The target was a DUF24 family transcriptional regulator from Lactobacillaceae, related to the MarR/PadR families.

Target sequence: MVSAYNCDSGCPVQNTLQFISGKWKSVILYHIFKNNVLRFSELQAKLPYVSKRMLAKQLSELETDGIVAKRVYPVIPVKTEYRMTTFGESLRPVIKAIEQWGSEHTDEIGVLANTQIQENH

Starting minibinder: PDKYKFVTEEEVDKIFDILDNGEDPYEYLKKIVKTKERAISYRLYFVEKLGFDEVDPVFLKIIKENE

Predicted starting complex, target first:
């Protein structure tokens, strides 16, 4: 459920994160932005460790939140495709920034991940 | 009319469990979608509502078998 928070405590950050903070939502958006339009099977091929159920749930939430749109083609067997909505397109620079930061700090993140596993918190 | 009339979340979850285990849901689907009407409801739920179109051939097969 979407909500808006008081801005004095960092609410613009919280408002943004509610749309992309699901387990796979930001990565799903990354792939849709990169490919413009994707079928479910094509998206899963890019996310092979995500279960079909989890992917369906994440996409349903993105659709409900107005970020992605689904198009159903009247062919047999039925073909469906996902693409960004106009509102969802506004997240493009956000997703790009997330991707860039992750790419620039891949080595450091790897070191931190090994340290956290060894500390077992 | 309610095009998802027969669809329950429990059965949807079970179908996904089968698919996520890499198994063919055909035999399970035959048990729960015994009529053309029920098969159409599940087909529309998976393909139109969820956008999960890779299962469509299985539903089309079951629909044909119940004509």
């Amino acid at each position: 459920m979407v909500s808006a928070y008081n801005c004095d405590s960092g609410c613009p950050v919280q408002n943004t994160l509610q749309f992309i903070s699901g387990k796979w939502k930001s990565v799903i958006l990354y792939h849709i932005f990169k490919n413009n339009v994707l079928r479910f099977s094509e998206l899963q091929a890019k996310l092979p460790y995500v279960s079909k159920r989890m992917l369906a749930k994440q996409l349903s939430e993105l659709e409900t939140d107005g970020i992605v749109a689904k198009r159903v083609y009247p062919v047999i067997p039925v073909k469906t495709e996902y693409r960004m909505t106009t509102f969802g397109e506004s997240l493009r620079p956000v997703i790009k920034a997330i991707e860039q930061w992750g790419s620039e700090h891949t080595d450091e993140i790897g070191v931190l991940a090994n340290t956290q596993i060894q500390e077992n918190h | 009319p309610d095009k998802y009339k027969f669809v329950t979340e429990e059965e949807v979850d079970k179908i996904f469990d089968i698919l996520d285990n890499g198994e063919d849901p055909y035999e399970y689907l035959k048990k729960i979608v015994k009529t053309k009407e029920r098969a159409i409801s599940y087909r529309l739920y998976f393909v139109e509502k969820l956008g999960f179109d890779e299962v469509d051939p299985v539903f089309l097969k079951i629909i044909k078998e119940n004509e």

All structures here were computed models, and all binding outcomes were predictions rather than measurements.

The first variant was F16D+D56Y. The binder's F16, in helix 1, lay against target K52, R53 and A56, while its D56, in helix 4, touched target P77 and V78 and hydrogen-bonded to the V78 backbone. The variant was predicted to bind far less strongly than the starting design. No reliable complex emerged, perhaps because both contact patches had been disturbed at once.

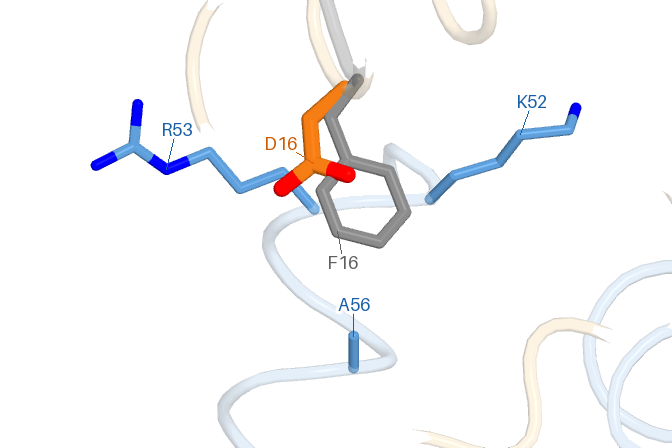
F16D overlaid on the earlier pose, with the old side chain gray, the new one orange and target K52, R53 and A56 blue. In every panel, a dashed line is a polar contact in that particular model; the text follows the consensus of the predictions, so the two can differ.

F16Q+F52L changed the same helix 1 ring and a loop phenylalanine that rested on target F40 and K52. Modeling suggested that the binder gained affinity, and this became the current lead. Q16 touched and hydrogen-bonded to target R53, while L52 kept both of the old residue's partners. The new bond or a better fit of leucine could have been responsible.

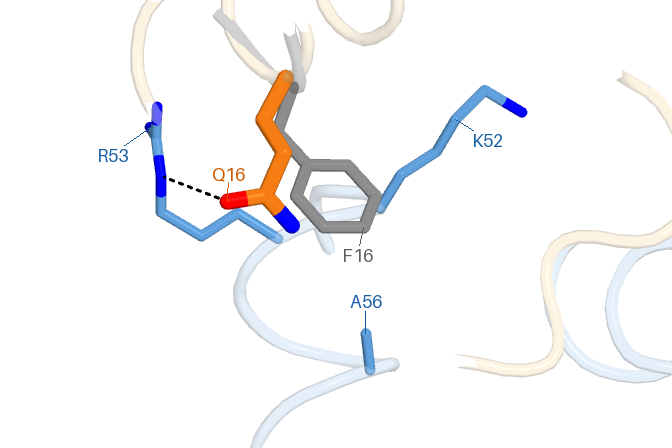
F16Q beside target K52, R53 and A56.

K5R+R43Y altered a loop lysine with no lasting target contact and a helix 3 arginine that grazed target V78. The predicted effect on binding was unfavorable. R5 stayed clear, while Y43 settled against V78 and bonded to its backbone. However, binder G51 and D53 lost backbone-mediated bonds to target T80, and D53 picked up target S41, suggesting that the tyrosine had displaced a useful segment.

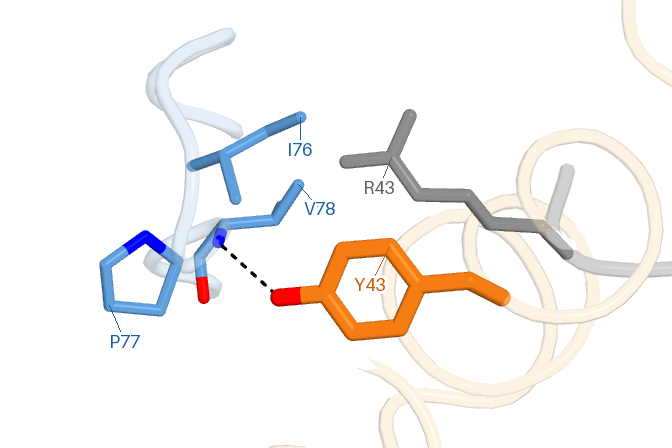
R43Y beside target I76, P77 and V78.

L19I+R43K paired another swap of that arginine with one at binder L19, which leaned on target K52 from helix 1. The modeled grip was far looser than the current lead's, with no dependable binding arrangement. Isoleucine branches close to the backbone and may have fitted poorly, though R43K could have contributed.

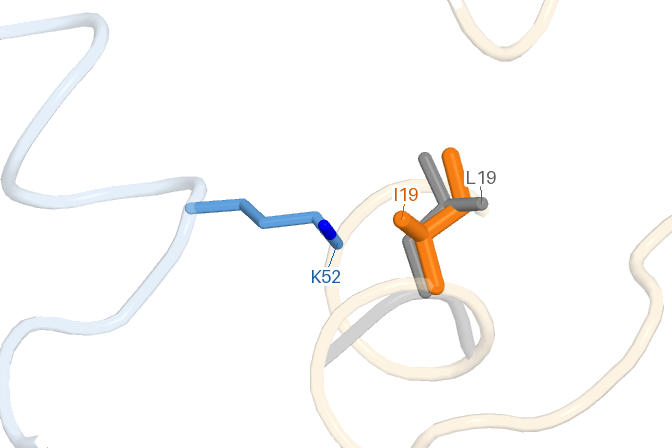
L19I overlaid on the earlier pose, near target K52.

E54D+D56E changed the lengths of two helix 4 acids: E54 formed a salt bridge with target K52, and D56 held target P77 and V78. The prediction was that these swaps would weaken binding. Both residues kept their partners and D54 also reached target S41, but binder L50 and G51 lost their backbone bonds to target Y82 and T80. Preserving charge was apparently not enough to preserve the neighboring geometry.

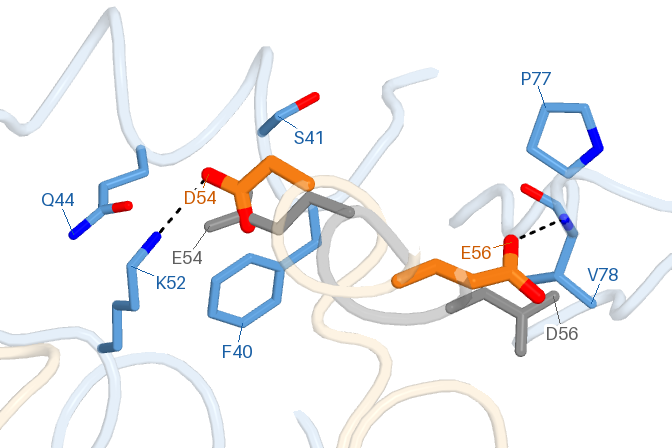
E54D+D56E among target F40, S41, Q44, K52, P77 and V78.

L19N+L52V replaced two binder leucines that contacted target K52, with L52 also meeting target F40. The computed verdict was a large loss, and the binder could not be placed with confidence. Polar asparagine and shorter valine probably made poorer partners for the lysine's hydrocarbon stem and the aromatic ring.

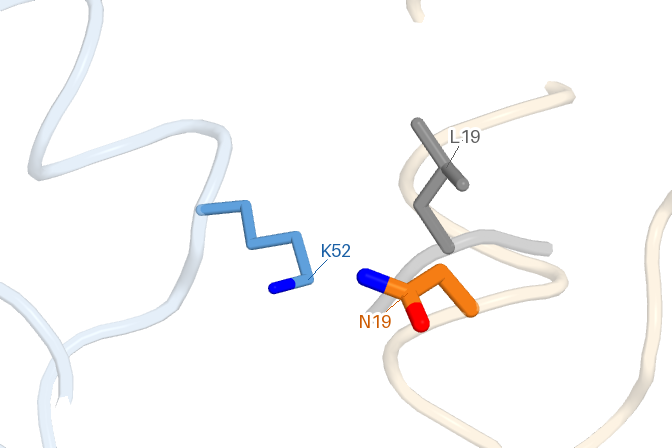
L19N overlaid on the earlier pose, near target K52.

Next came K49W+D53T. Binder K49, in helix 3, bonded through its backbone to target K70; D53, in helix 4, formed a salt bridge with target R39, touched K79 and hydrogen-bonded to T80. Predicted binding was far weaker than the current lead's, and no convincing complex formed. Threonine lacks the carboxylate that served both R39 and T80, a likely cost whatever the bulky tryptophan did.

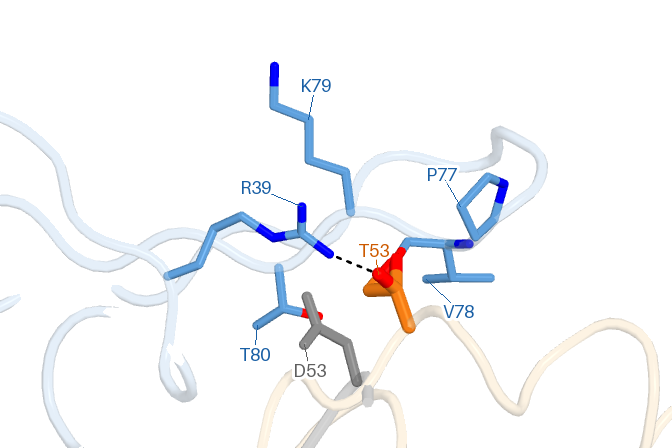
D53T with target R39, P77, V78, K79 and T80.

D13Q+D53I changed that aspartate together with D13 in helix 1, a salt-bridge partner of target R53. In the modeling, the binder lost a great deal of affinity and found no settled position. Neither replacement could offer a negative charge to a target arginine, which plausibly explained the result.

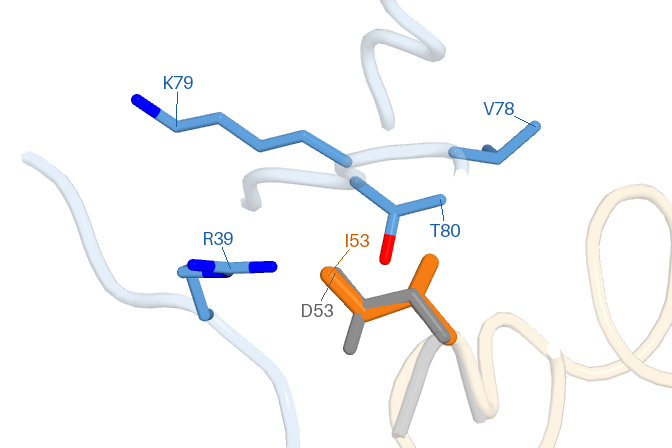
D53I overlaid on the earlier pose, with target R39, V78, K79 and T80.

L50A+E54R involved a helix 3 leucine, which touched target A56 and bonded through its backbone to target Y82, and the glutamate paired with target K52. The computed effect was strongly unfavorable, leaving no trustworthy contacts to inspect. Arginine would be expected to repel K52, and alanine would remove most of the leucine's packing surface.

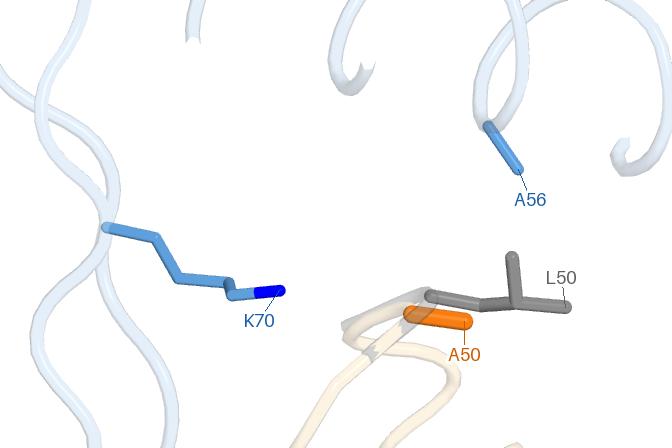
L50A overlaid on the earlier pose, with target A56 and K70.

E54D+P57K shortened the same glutamate and replaced a helix 4 proline that sat against target P77. The predicted hold on the target was looser than before. D54 kept the salt bridge and touched target S41, but K57 only brushed P77. As in the other variant containing E54D, binder L50 lost its bond to target Y82, hinting that the shorter acid pulled the interface out of alignment.

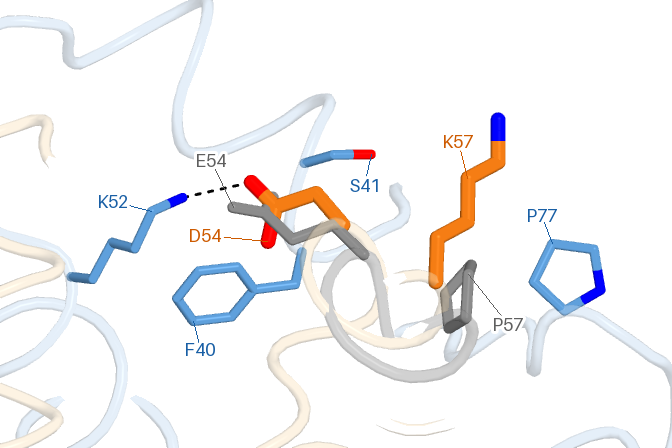
E54D+P57K with target F40, S41, K52 and P77.

Q16F+L60K restored phenylalanine where glutamine had bonded to target R53, and changed a helix 4 leucine lying on target P77. Binding was predicted to improve, and the variant became the current lead. F16 again spanned target K52, R53 and A56, whereas K60 merely skimmed target V78 and binder D56 lost its bond to that residue's backbone. The ring's broader coverage probably outweighed those losses, which also suggested that F52L had driven the earlier gain.

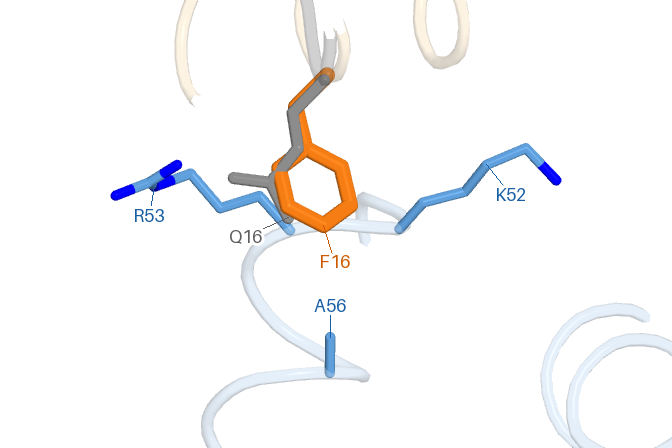
Q16F beside target K52, R53 and A56.

D13Y+D20K replaced two helix 1 acids. D13 paired with target R53, while D20 touched target S51 and K52 and hydrogen-bonded to the backbone of K52 and R53. The modeled verdict was a heavy loss, without a credible docking arrangement. Lysine cannot accept hydrogen bonds from backbone amides as aspartate does, and its charge was probably unwelcome on this basic patch.

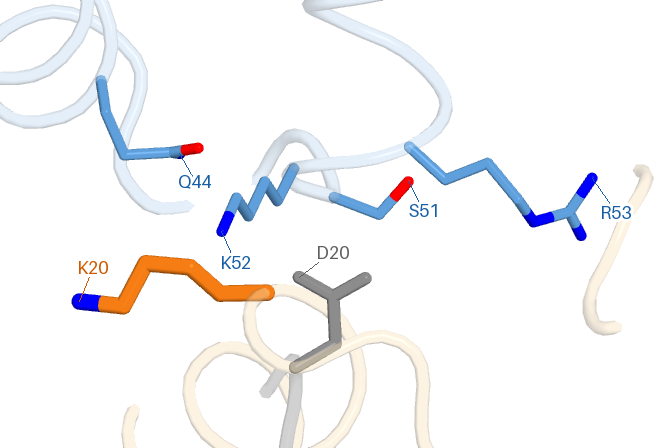
D20K with target Q44, S51, K52 and R53.

F16D+L19E put acids in place of the binder ring covering target K52, R53 and A56 and the leucine beside K52. This variant was computed to bind far less strongly than the current lead, and its placement was uncertain. Despite their positive charges, K52 and R53 seemed to need these positions for packing along their stems more than for extra acids.

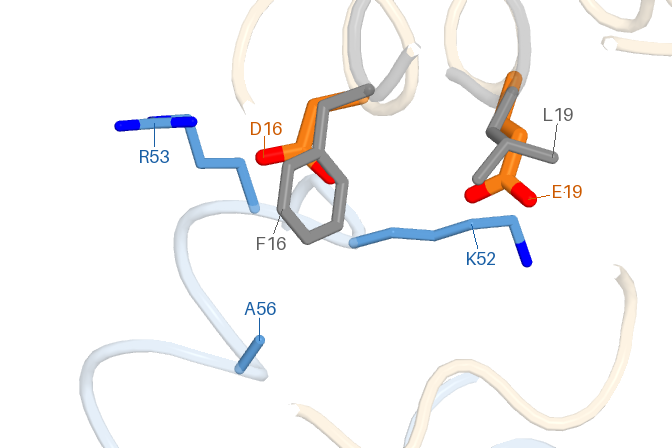
F16D+L19E overlaid on the earlier pose, with target K52, R53 and A56.

K14R+K60L changed a helix 1 lysine without a persistent target contact and the helix 4 lysine that skimmed target V78. Modeling indicated a gain in affinity, making this the current lead. L60 returned to target P77, binder D56 and P57 also packed there, and D56 recovered its bond to the V78 backbone. Since R14 made no stable contact, the restored leucine was the likelier cause, although the swaps were not tested separately.

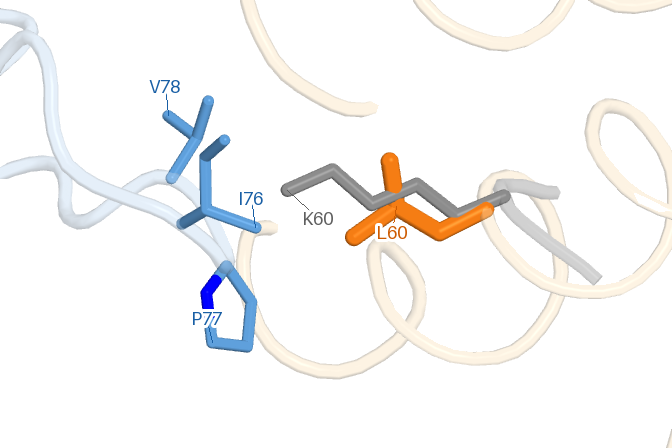
K60L beside target I76, P77 and V78.

F16L+V47I exchanged hydrophobic residues at the ring over target K52, R53 and A56 and at a helix 3 valine touching target V78. The effect on predicted binding was adverse. I47 still met V78, but L16 reached only R53, and binder D20 lost its bond to the R53 backbone. Leucine may have been too small to seat helix 1 as the ring had.

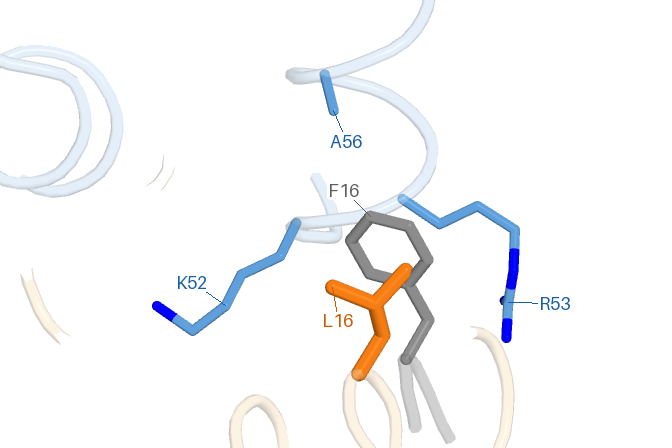
F16L beside target K52, R53 and A56.

L19Y+E54S altered two binder partners of target K52, one packing against it and one pairing with its charge. The computed grip was much looser than before. Y19 still lay against the lysine, but S54 had no consistent partner, pointing to the missing salt bridge without clearing the tyrosine of blame.

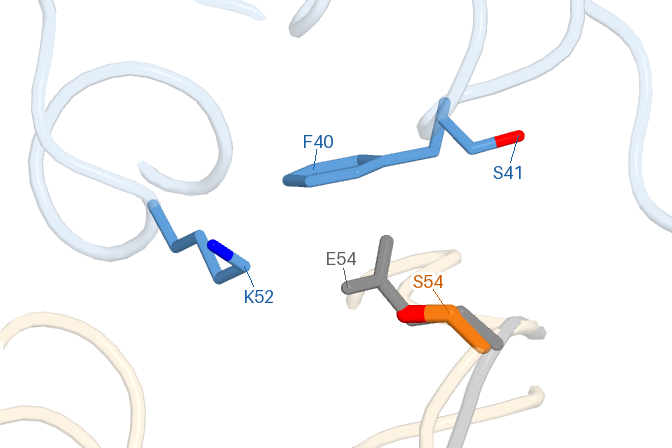
E54S with target F40, S41 and K52.

F16Q+K49D again replaced the ring on target K52, R53 and A56, and reversed the charge of the residue whose backbone bonded to target K70. These swaps were predicted to weaken binding greatly, and no well-defined complex resulted. Because glutamine had been tolerated in an earlier lead, suspicion fell on K49D. An acid near the end of helix 3 might have destabilized it, but the contacts did not settle this.

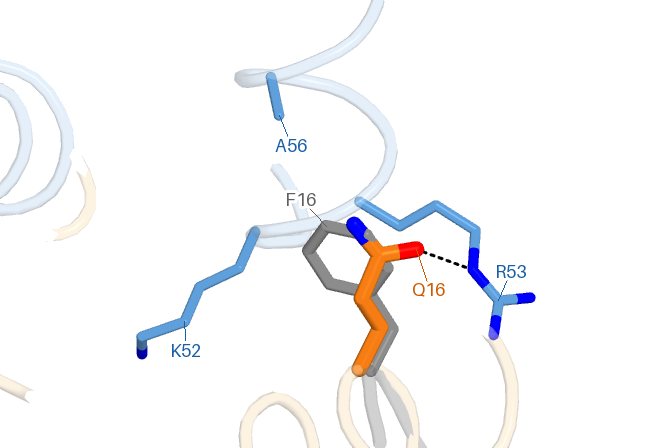
F16Q with target K52, R53 and A56.

L19F+L60N replaced the binder leucines resting on target K52 and P77, respectively. The predicted verdict was a large loss. F19 scarcely reached K52, and N60 had no sustained contact. Both patches seemed to have lost useful nonpolar packing, even though phenylalanine offered more surface than leucine.

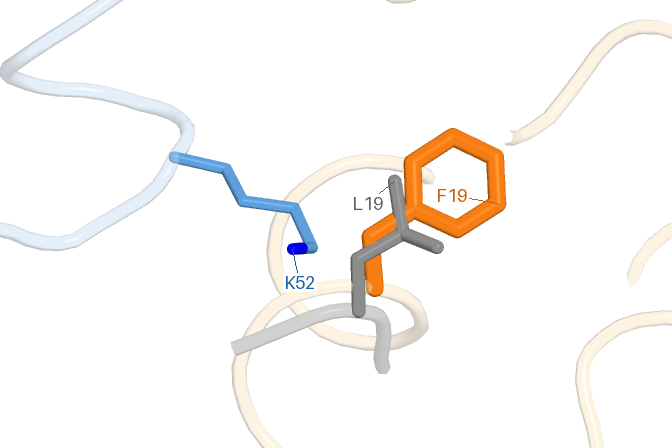
L19F beside target K52.

The best design overall came from the K14R+K60L variant and was predicted to bind far better than the start. With positions 16 and 60 back to their original residues, it differed only by K14R+F52L, and of those only L52 steadily contacted the target.

Final minibinder: PDKYKFVTEEEVDRIFDILDNGEDPYEYLKKIVKTKERAISYRLYFVEKLGLDEVDPVFLKIIKENE

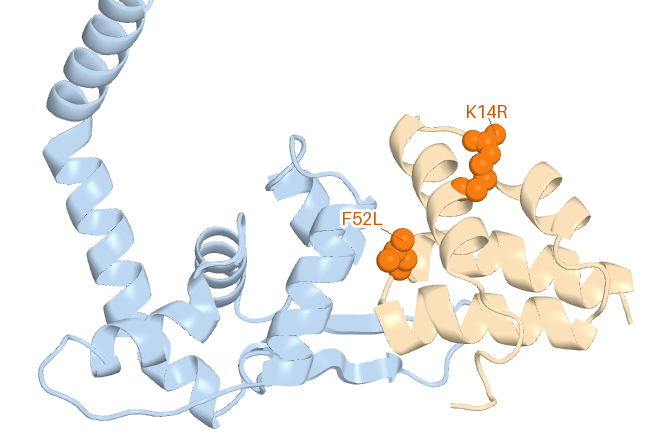
The final complex, with the target pale blue, the binder pale orange and the K14R+F52L side chains as orange spheres.

Taken together, the predictions favored a binder that met target K52 and R53 with both packing and charge. That meant phenylalanine at binder position 16, although glutamine was tolerated, and leucine at 19. Around them, binder D13 and D17 paired with R53, D20 accepted hydrogen bonds from the target backbone, and a full-length glutamate at 54 reached K52. Elsewhere the models favored leucine at 52 against target F40, aspartate at 53 between target R39 and T80, and binder V47, D56, P57 and L60 around target P77 and V78. The backbone of binder residues 48 to 51 completed the interface by bonding to target K70, Y82 and T80.

The predictions disfavored variants that removed or reversed the interface acids, shortened E54, placed acids at 16, 19 or 49, or otherwise replaced L19. New contacts also did not pay when they came at the expense of those backbone bonds. Because every variant carried two swaps, these preferences for individual positions remained inferences.